Nanobody mutations at the surface of a response regulator receiver domain

The starting design is a nanobody that lays its CDR3 along a strand of the target, a response regulator receiver domain-containing protein, while its CDR2 covers the end of the target's C-terminal helix. All structures and outcomes here are computed predictions, and none has been measured in an experiment.

Target sequence: MTGSKILIVEDEADHGVELKRILERNGHKVLGPAPDCSSALEILWRERPDFAFVDTHLGSETCEAVLEECEKQDVPVIITTSMNLGTPGFIGTRSSIGKPLAEDEVNTAVLRLSA

Starting nanobody: QVQLVESGGGLVQAGGSLRLSCAASGRTGSFFVMGWYRQAPGKQRELVAAIYRNGSTDYGDFVKGRFTISRGNAKNTVYLQMNSLSVEDTAVYYCAAAKYYILGGGLSDPSNMSYWGQGTQVTVSS

In silico complex, binder last:
């Protein structure tokens, strides 16, 4: 099979559409973008994606439940937020500048999580 | 509870070799990268080597082919083979692991790692 099934969890439409475009151009099937935690969880409960791109900064909420469900299902997670929000298990700083996602960075992440 | 435990450090003469080991325990199935950092007195912690889930590797520029990272069969153990050691390699070596892939984040930034070992001392005498 030439592509993966990938969940996007992202509440900013422009970011979600751009990531979807990149992934679809590279042969992947996209679930979502899911704009909030409940819709992301509903997708995870119906379909197990191969990977998930998760923005942990979904408006005013942190989506810990989505990360926990991905771990339960053994779904690798790529964090797309430009800022760390102090979510347990995250250690690092990211630029607060909203630069568009680079296609090469997205493809590299998917490749590195492939076993 | 994730724990990383390093072993294999010690005193070695310049030109010699050491092999470091790191064993991870706890909920380790989601690690996408494990690796080694080092910190010499008065210096910042710096990447030595990392191995990703797919087996690809990154090395710090100073390594210059002298060190090799590898993963054990159980995937929760990593090794660092260090050859041609010099006095400048004297440091505390730390095992580290990351649970989530941070897009746009580099391993040169130690804050992108999730878990750290206690460190093992490597001392290279001339």
């Amino acid at each position: 099979m030439t592509g993966s099934k990938i969940l996007i969890v992202e509440d900013e439409a422009d970011h979600g559409v751009e990531l979807k475009r990149i992934l679809e151009r590279n042969g992947h099937k996209v679930l979502g973008p899911a704009p909030d935690c409940s819709s992301a969880l509903e997708i995870l409960w119906r379909e197990r994606p191969d990977f998930a791109f998760v923005d942990t900064h979904l408006g005013s909420e942190t989506c810990e439940a989505v990360l926990e469900e991905c771990e339960k299902q053994d779904v690798p997670v790529i964090i797309t937020t430009s800022m760390n929000l102090g979510t347990p298990g995250f250690i690092g700083t990211r630029s607060s500048i909203g630069k568009p996602l680079a296609e090469d960075e997205v493809n590299t992440a998917v490749l590195r999580l492939s076993a | 509870q994730v724990q990383l435990v390093e072993s294999g450090g010690g005193l070695v003469q310049a030109g010699g070799s050491l092999r470091l080991s790191c064993a991870a325990s706890g909920r380790t199935g989601s690690f996408f990268v494990m690796g080694w950092y080092r910190q010499a007195p008065g210096k910042q912690r710096e990447l030595v080597a990392a191995i990703y889930r797919n087996g690809s590797t990154d090395y710090g520029d100073f390594v210059k082919g002298r060190f090799t990272i590898s993963r054990g069969n159980a995937k929760n153990t990593v090794y660092l083979q260090m050859n041609s050691l010099s006095v400048e390699d004297t440091a505390v070596y730390y095992c580290a692991a990351a649970k989530y892939y941070i897009l746009g984040g580099g391993l040169s930034d130690p804050s992108n790692m999730s878990y750290w070992g206690q460190g093992t001392q490597v001392t290279v005498s001339s």

Numbering is sequential along each chain and follows no antibody scheme. In CDR3, Tyr101 makes backbone hydrogen bonds with target Val77 and Ile79, and Leu103 also pairs with Ile79. Binder Tyr52, Asn54 and Asp58 gather around target Arg112, while Phe32 in CDR1 rests on target Leu113. Each round makes one mutation in the best design so far, the incumbent, and is judged against it.

Round 1 makes Ser114Asp in CDR3, and predicted affinity is about the same. The serine has no stable contact with the target, whereas the aspartate forms a salt bridge with target Arg94. An exposed ion pair often barely repays the cost of shedding water, which may be the case here. The starting design remains the incumbent.

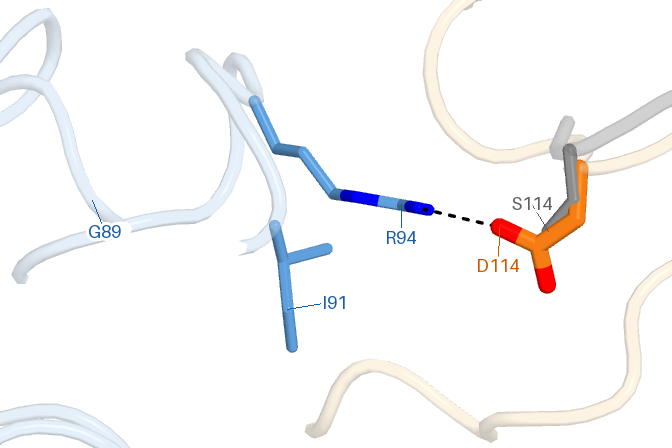
Ser114Asp near target Gly89, Ile91 and Arg94, with the old side chain in gray, the new one in orange and target residues in blue. Throughout, dashed lines are the polar contacts of just the one model drawn; a bond that most other predictions lack is treated as absent in the text.

Round 2 makes Gly106Ser in CDR3, and the modelled interface improves. Neither residue holds a lasting contact with the target, so the contacts do not explain the gain. Serine allows fewer backbone conformations than glycine and might steady the loop. Ser106 is carried forward.

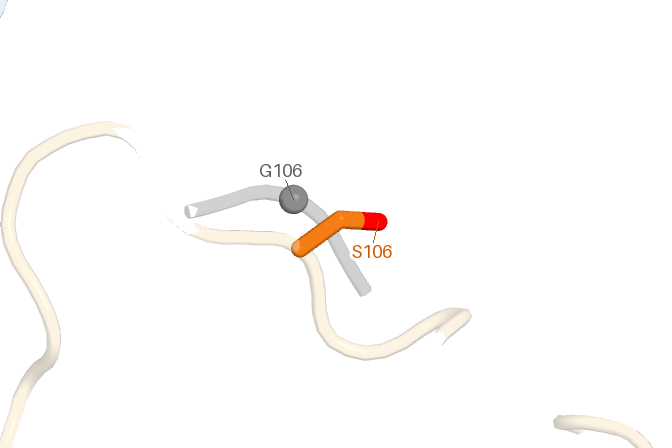
Gly106Ser, with no target residue close enough to draw.

In round 3, Asn112Ser is predicted to be tolerated, with no gain. This CDR3 position does not consistently touch the target before or after, so exchanging small polar side chains probably alters little. The incumbent keeps its asparagine.

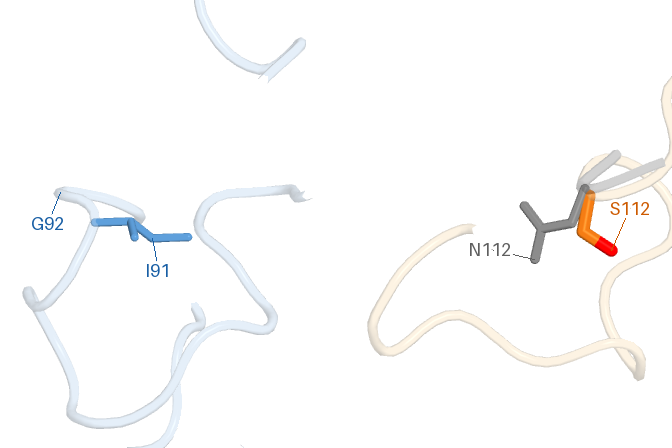
Asn112Ser beside target Ile91 and Gly92.

Round 4 tries Ser111Thr next door, and the variant is level by the score. Binder Ser111 has a backbone hydrogen bond with target Gly92 in the starting model, but neither the incumbent's serine nor the new threonine keeps a steady contact. Binder Leu103 also loses its packing on target Thr80, at no evident cost. The mutation is not kept.

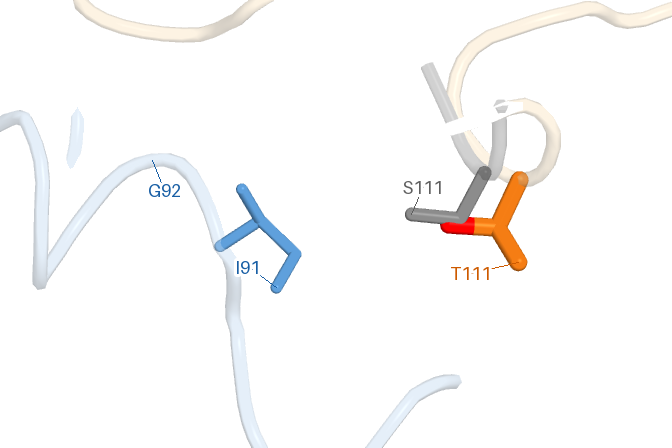
Ser111Thr beside target Ile91 and Gly92.

With Asn54Asp in round 5, predicted affinity is lower. The CDR2 asparagine hydrogen-bonds to the backbone of target Leu111, lies against Leu111 and Arg112, and pairs its own backbone with that of Arg112. Aspartate retains only the packing on Arg112, and that arginine also loses its hydrogen bond with binder Tyr52 and its salt bridge with binder Asp58. A helix's C-terminal end exposes carbonyl oxygens, so it probably suits an amide that donates hydrogen bonds better than a carboxylate that cannot. Asn54 stays.

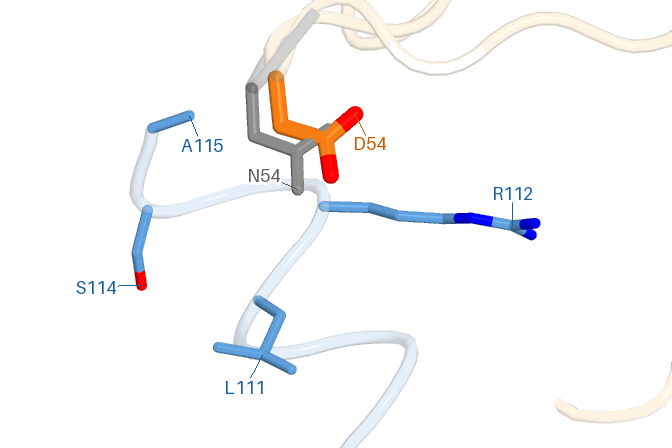
Asn54Asp with target Leu111, Arg112, Ser114 and Ala115.

Round 6 introduces Phe31Leu in CDR1, which is predicted to be advantageous. Neither side chain engages the target steadily, but binder Asn54 gains a backbone hydrogen bond with target Ser114. The effect seems indirect, perhaps because the smaller residue lets the neighbouring loops settle differently. Leu31 joins Ser106 in the incumbent.

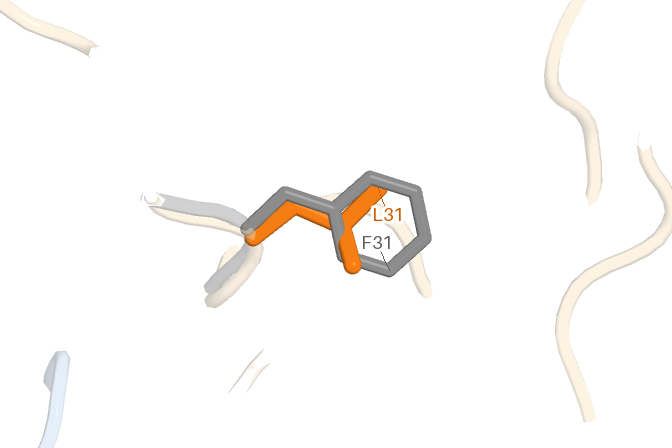
Phe31Leu, with no target residue near enough to show.

Round 7 makes Tyr101Ser in CDR3, and the modelled interface deteriorates sharply. The tyrosine spans target Ile78 on the strand and Ala109, Arg112 and Leu113 on the helix, and hydrogen-bonds to Arg112. Serine preserves the backbone pairing and the Ile78 contact but does not reach the helix, and binder Asn54 loses its bond to target Ser114. Strand pairing alone apparently cannot make up for the missing ring. The tyrosine is retained.

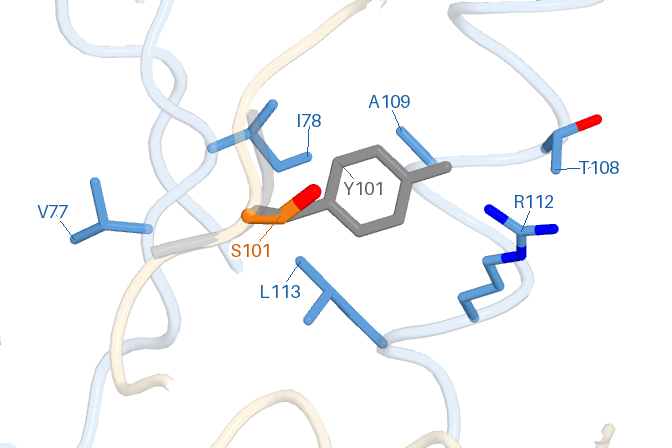
Tyr101Ser among target Val77, Ile78, Ala109, Arg112 and Leu113.

In round 8, Arg53Ile in CDR2 leaves predicted affinity essentially unchanged. Isoleucine keeps the backbone bond to target Arg112 and the packing on Leu113, while trading target Pro76 for Ala115. Binder Arg27 gains a hydrogen bond to the backbone of target Glu71 as binder Asn54 loses its bond to target Ser114. The positive charge at position 53 therefore looks dispensable, but the incumbent stands.

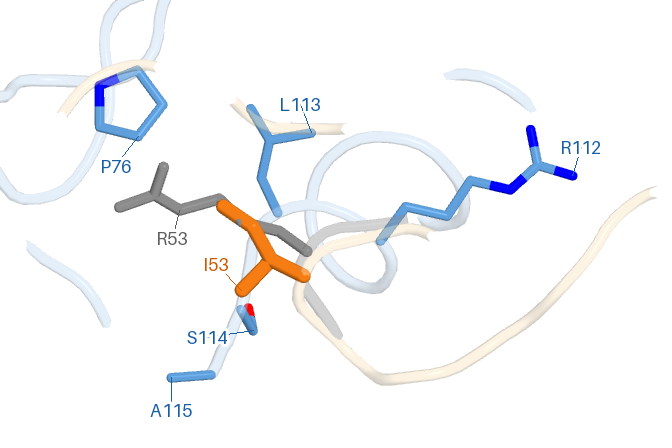
Arg53Ile with target Pro76, Arg112, Leu113 and Ala115.

Round 9 tests Gly104Arg in CDR3, which is expected to reduce affinity greatly. Both residues only graze target Glu105, yet the nanobody shifts on the target. Binder Arg53 and Asn54 lose their backbone bonds to target Arg112, and binder Leu103 comes off target Val106. The loop may need glycine's small size or backbone freedom here, and the nearby acid yields no salt bridge in return. Gly104 stays.

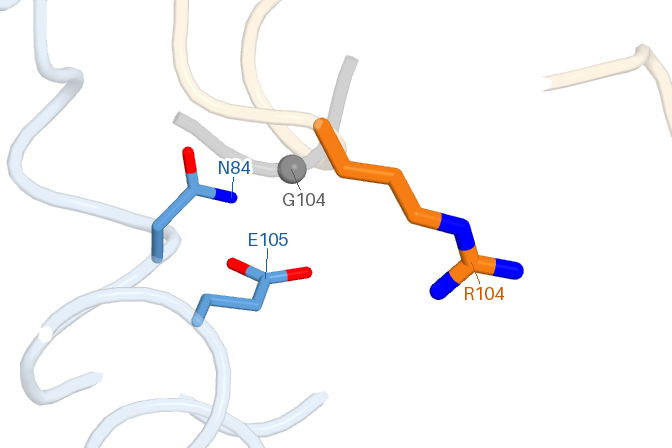
Gly104Arg near target Asn84 and Glu105.

Asn54Trp, in round 10, is far inferior by the score. Tryptophan lies against target Arg112, Leu113 and Ala115 but makes none of the asparagine's hydrogen bonds. Binder Arg53 loses its backbone bond to Arg112, and both it and binder Tyr101 lose contact with Leu113. The bulky ring probably keeps CDR2 from seating closely on the helix end, and the mutation is dropped.

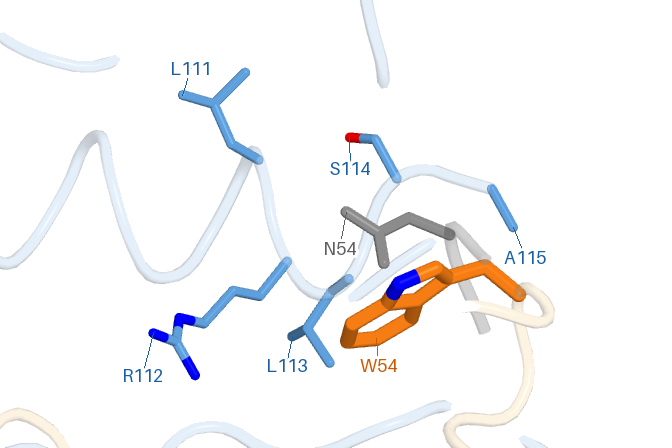
Tryptophan replacing Asn54, with target residues Leu111 through Ala115.

Round 11 makes Tyr101Leu, and predicted affinity is much lower. Leucine maintains the strand pairing and touches target Ile78 and Ala109, but gives up the packing on Arg112 and Leu113 and the hydrogen bond to Arg112. New contacts from binder Arg27 to target Glu71 and Lys72 do not compensate. Together with the serine result, this suggests that the site needs tyrosine's reach, though ring and hydroxyl are not tested separately. The incumbent is unchanged.

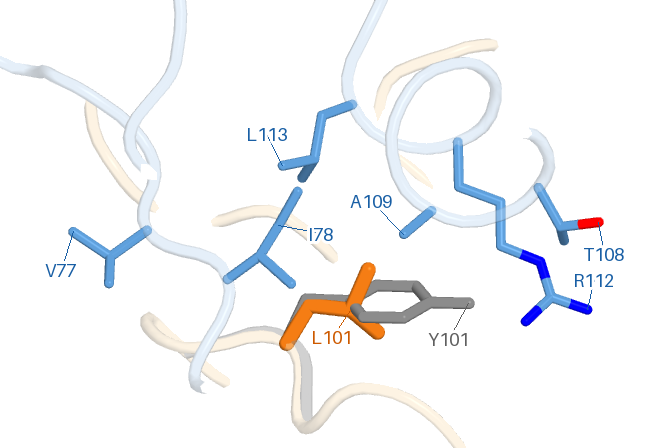
Tyr101Leu among target Val77, Ile78, Ala109, Arg112 and Leu113.

In round 12, Asp58Glu in CDR2 is predicted to be neutral. The aspartate forms a salt bridge with target Arg112, whereas the longer glutamate only brushes it in this model. That bridge may contribute little while other binder residues hold the arginine. Asp58 is kept.

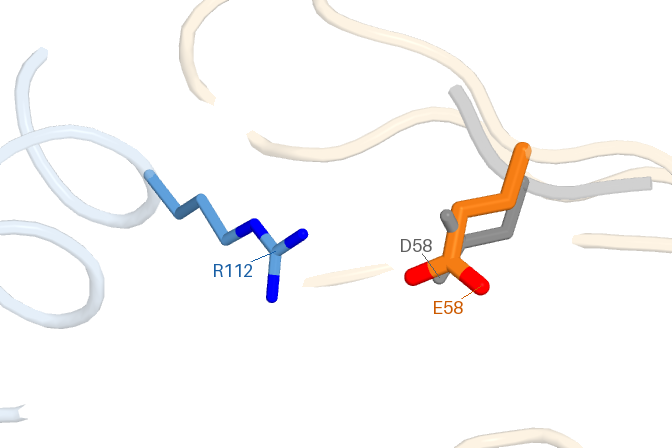
Asp58Glu beside target Arg112.

Round 13 makes Lys99Arg in CDR3, and the modelled interface neither improves nor deteriorates. Both residues form a salt bridge with Glu71 on a target helix, and arginine adds some packing against it. Either positive side chain seems to serve, so the lysine stays.

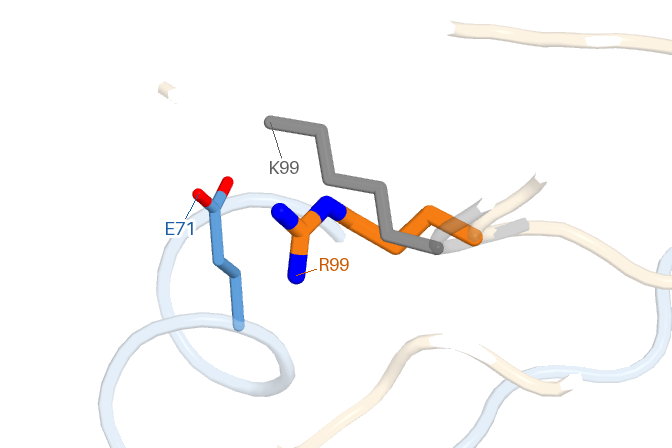
Lys99Arg beside target Glu71.

Round 14 tries Asn54Tyr, which is predicted to be severely damaging. Tyrosine rests on target Leu113, Ser114 and Ala115 without the asparagine's hydrogen bonds. Binder Arg53 again loses its backbone bond to target Arg112 and its packing on Leu113, and a new contact between binder Ser30 and target Glu71 does not offset this. Aspartate, tryptophan and tyrosine all forfeit the hydrogen bonds to the helix end, the likely common cause of their losses. Asn54 remains.

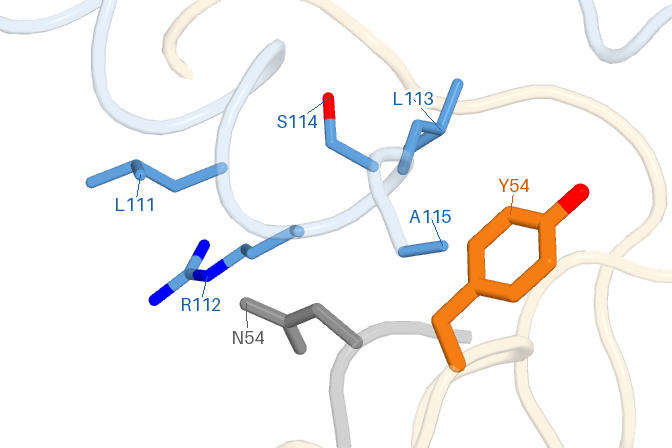
Asn54Tyr with target residues Leu111 through Ala115.

With Phe32Met in round 15, predicted affinity is about the same. The CDR1 phenylalanine touches target Leu113, and methionine reaches Pro76 as well. Meanwhile binder Arg53 leaves Pro76 and binder Asn54 loses its bond to target Ser114, so gains and losses may cancel. The mutation is not adopted.

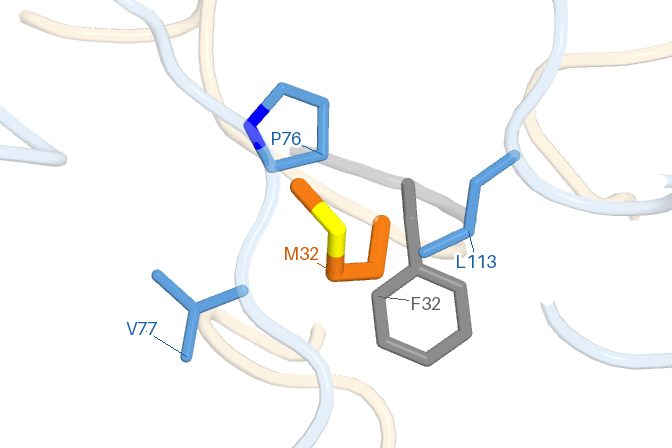
Phe32Met near target Pro76, Val77 and Leu113.

Round 16 makes Phe32Val, which is expected to enhance affinity. Like methionine, valine contacts target Pro76 and Leu113, and the bond from binder Asn54 to target Ser114 is lost. This time, however, binder Arg53 stays on Pro76, and binder Arg27 gains packing against target Lys72. A compact branched side chain may fit this hydrophobic patch without displacing its neighbour. Val32 enters the incumbent.

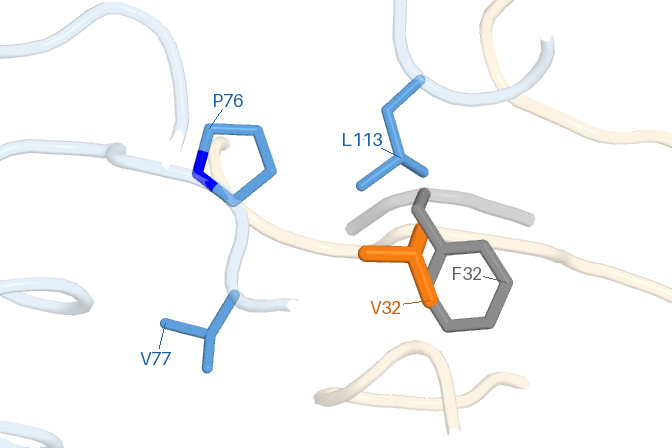
Phe32Val near target Pro76, Val77 and Leu113.

Round 17 repeats Asp58Glu on the new incumbent, and the two designs are comparable by the score. Here the glutamate does preserve the salt bridge with target Arg112. The same outcome with and without the bridge supports the inference that it is a minor contributor. Asp58 stays.

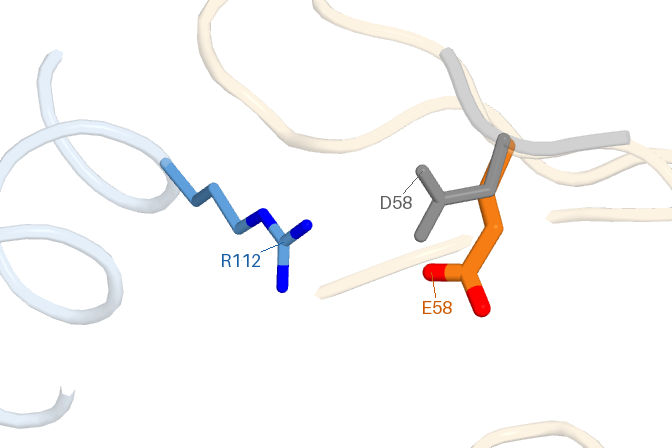
Asp58Glu shown with target Arg112.

In round 18, Leu103Phe in CDR3 is predicted to be tolerated without benefit. Phenylalanine keeps the backbone bond to target Ile79 and the packing on Ile78, Glu105 and Val106, while exchanging target Thr80 for target Leu101. There appears to be room for either hydrophobic side chain, and the incumbent keeps leucine.

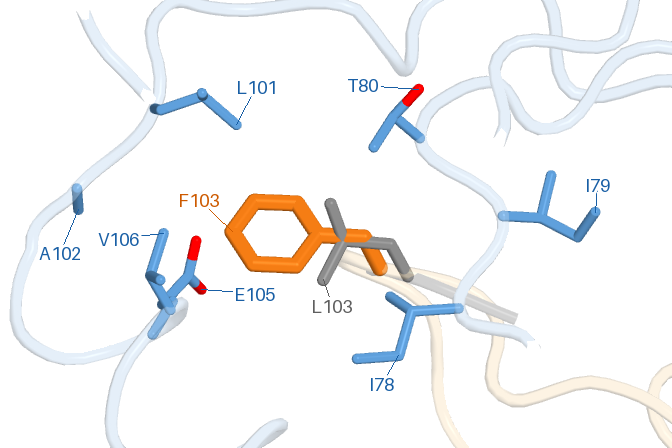
Leu103Phe among target Ile78, Ile79, Thr80, Leu101, Glu105 and Val106.

The best design overall is the one from round 16, carrying Phe31Leu, Phe32Val and Gly106Ser. It is far superior to the start by the score, and its interface is modelled with confidence.

Final nanobody: QVQLVESGGGLVQAGGSLRLSCAASGRTGSLVVMGWYRQAPGKQRELVAAIYRNGSTDYGDFVKGRFTISRGNAKNTVYLQMNSLSVEDTAVYYCAAAKYYILGGSLSDPSNMSYWGQGTQVTVSS

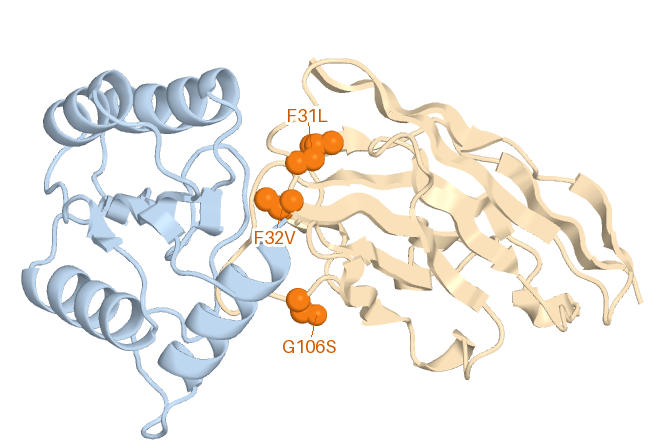
The final complex, with the target in pale blue, the binder in pale orange and the side chains that differ from the start as orange spheres.

Against this target, the predictions favor a binder that pairs its backbone with the strand at Val77 and Ile79 and covers the surrounding hydrophobic surface, as binder residues Tyr100 through Leu103 do. They favor tyrosine at binder position 101, reaching across to target Arg112 and Leu113, and asparagine at 54, hydrogen-bonding to the helix end. Valine does best of the residues tried at binder position 32, against target Pro76 and Leu113, while binder Leu31 and Ser106 seem to help indirectly.

There is more latitude elsewhere in the binder: leucine or phenylalanine at 103, arginine or isoleucine at 53, either acid at 58, and lysine or arginine at 99, opposite target Glu71. An extra peripheral salt bridge brings no predicted gain. The changes to avoid are a smaller side chain at 101, an acid or a bulky aromatic at 54, and arginine in place of Gly104.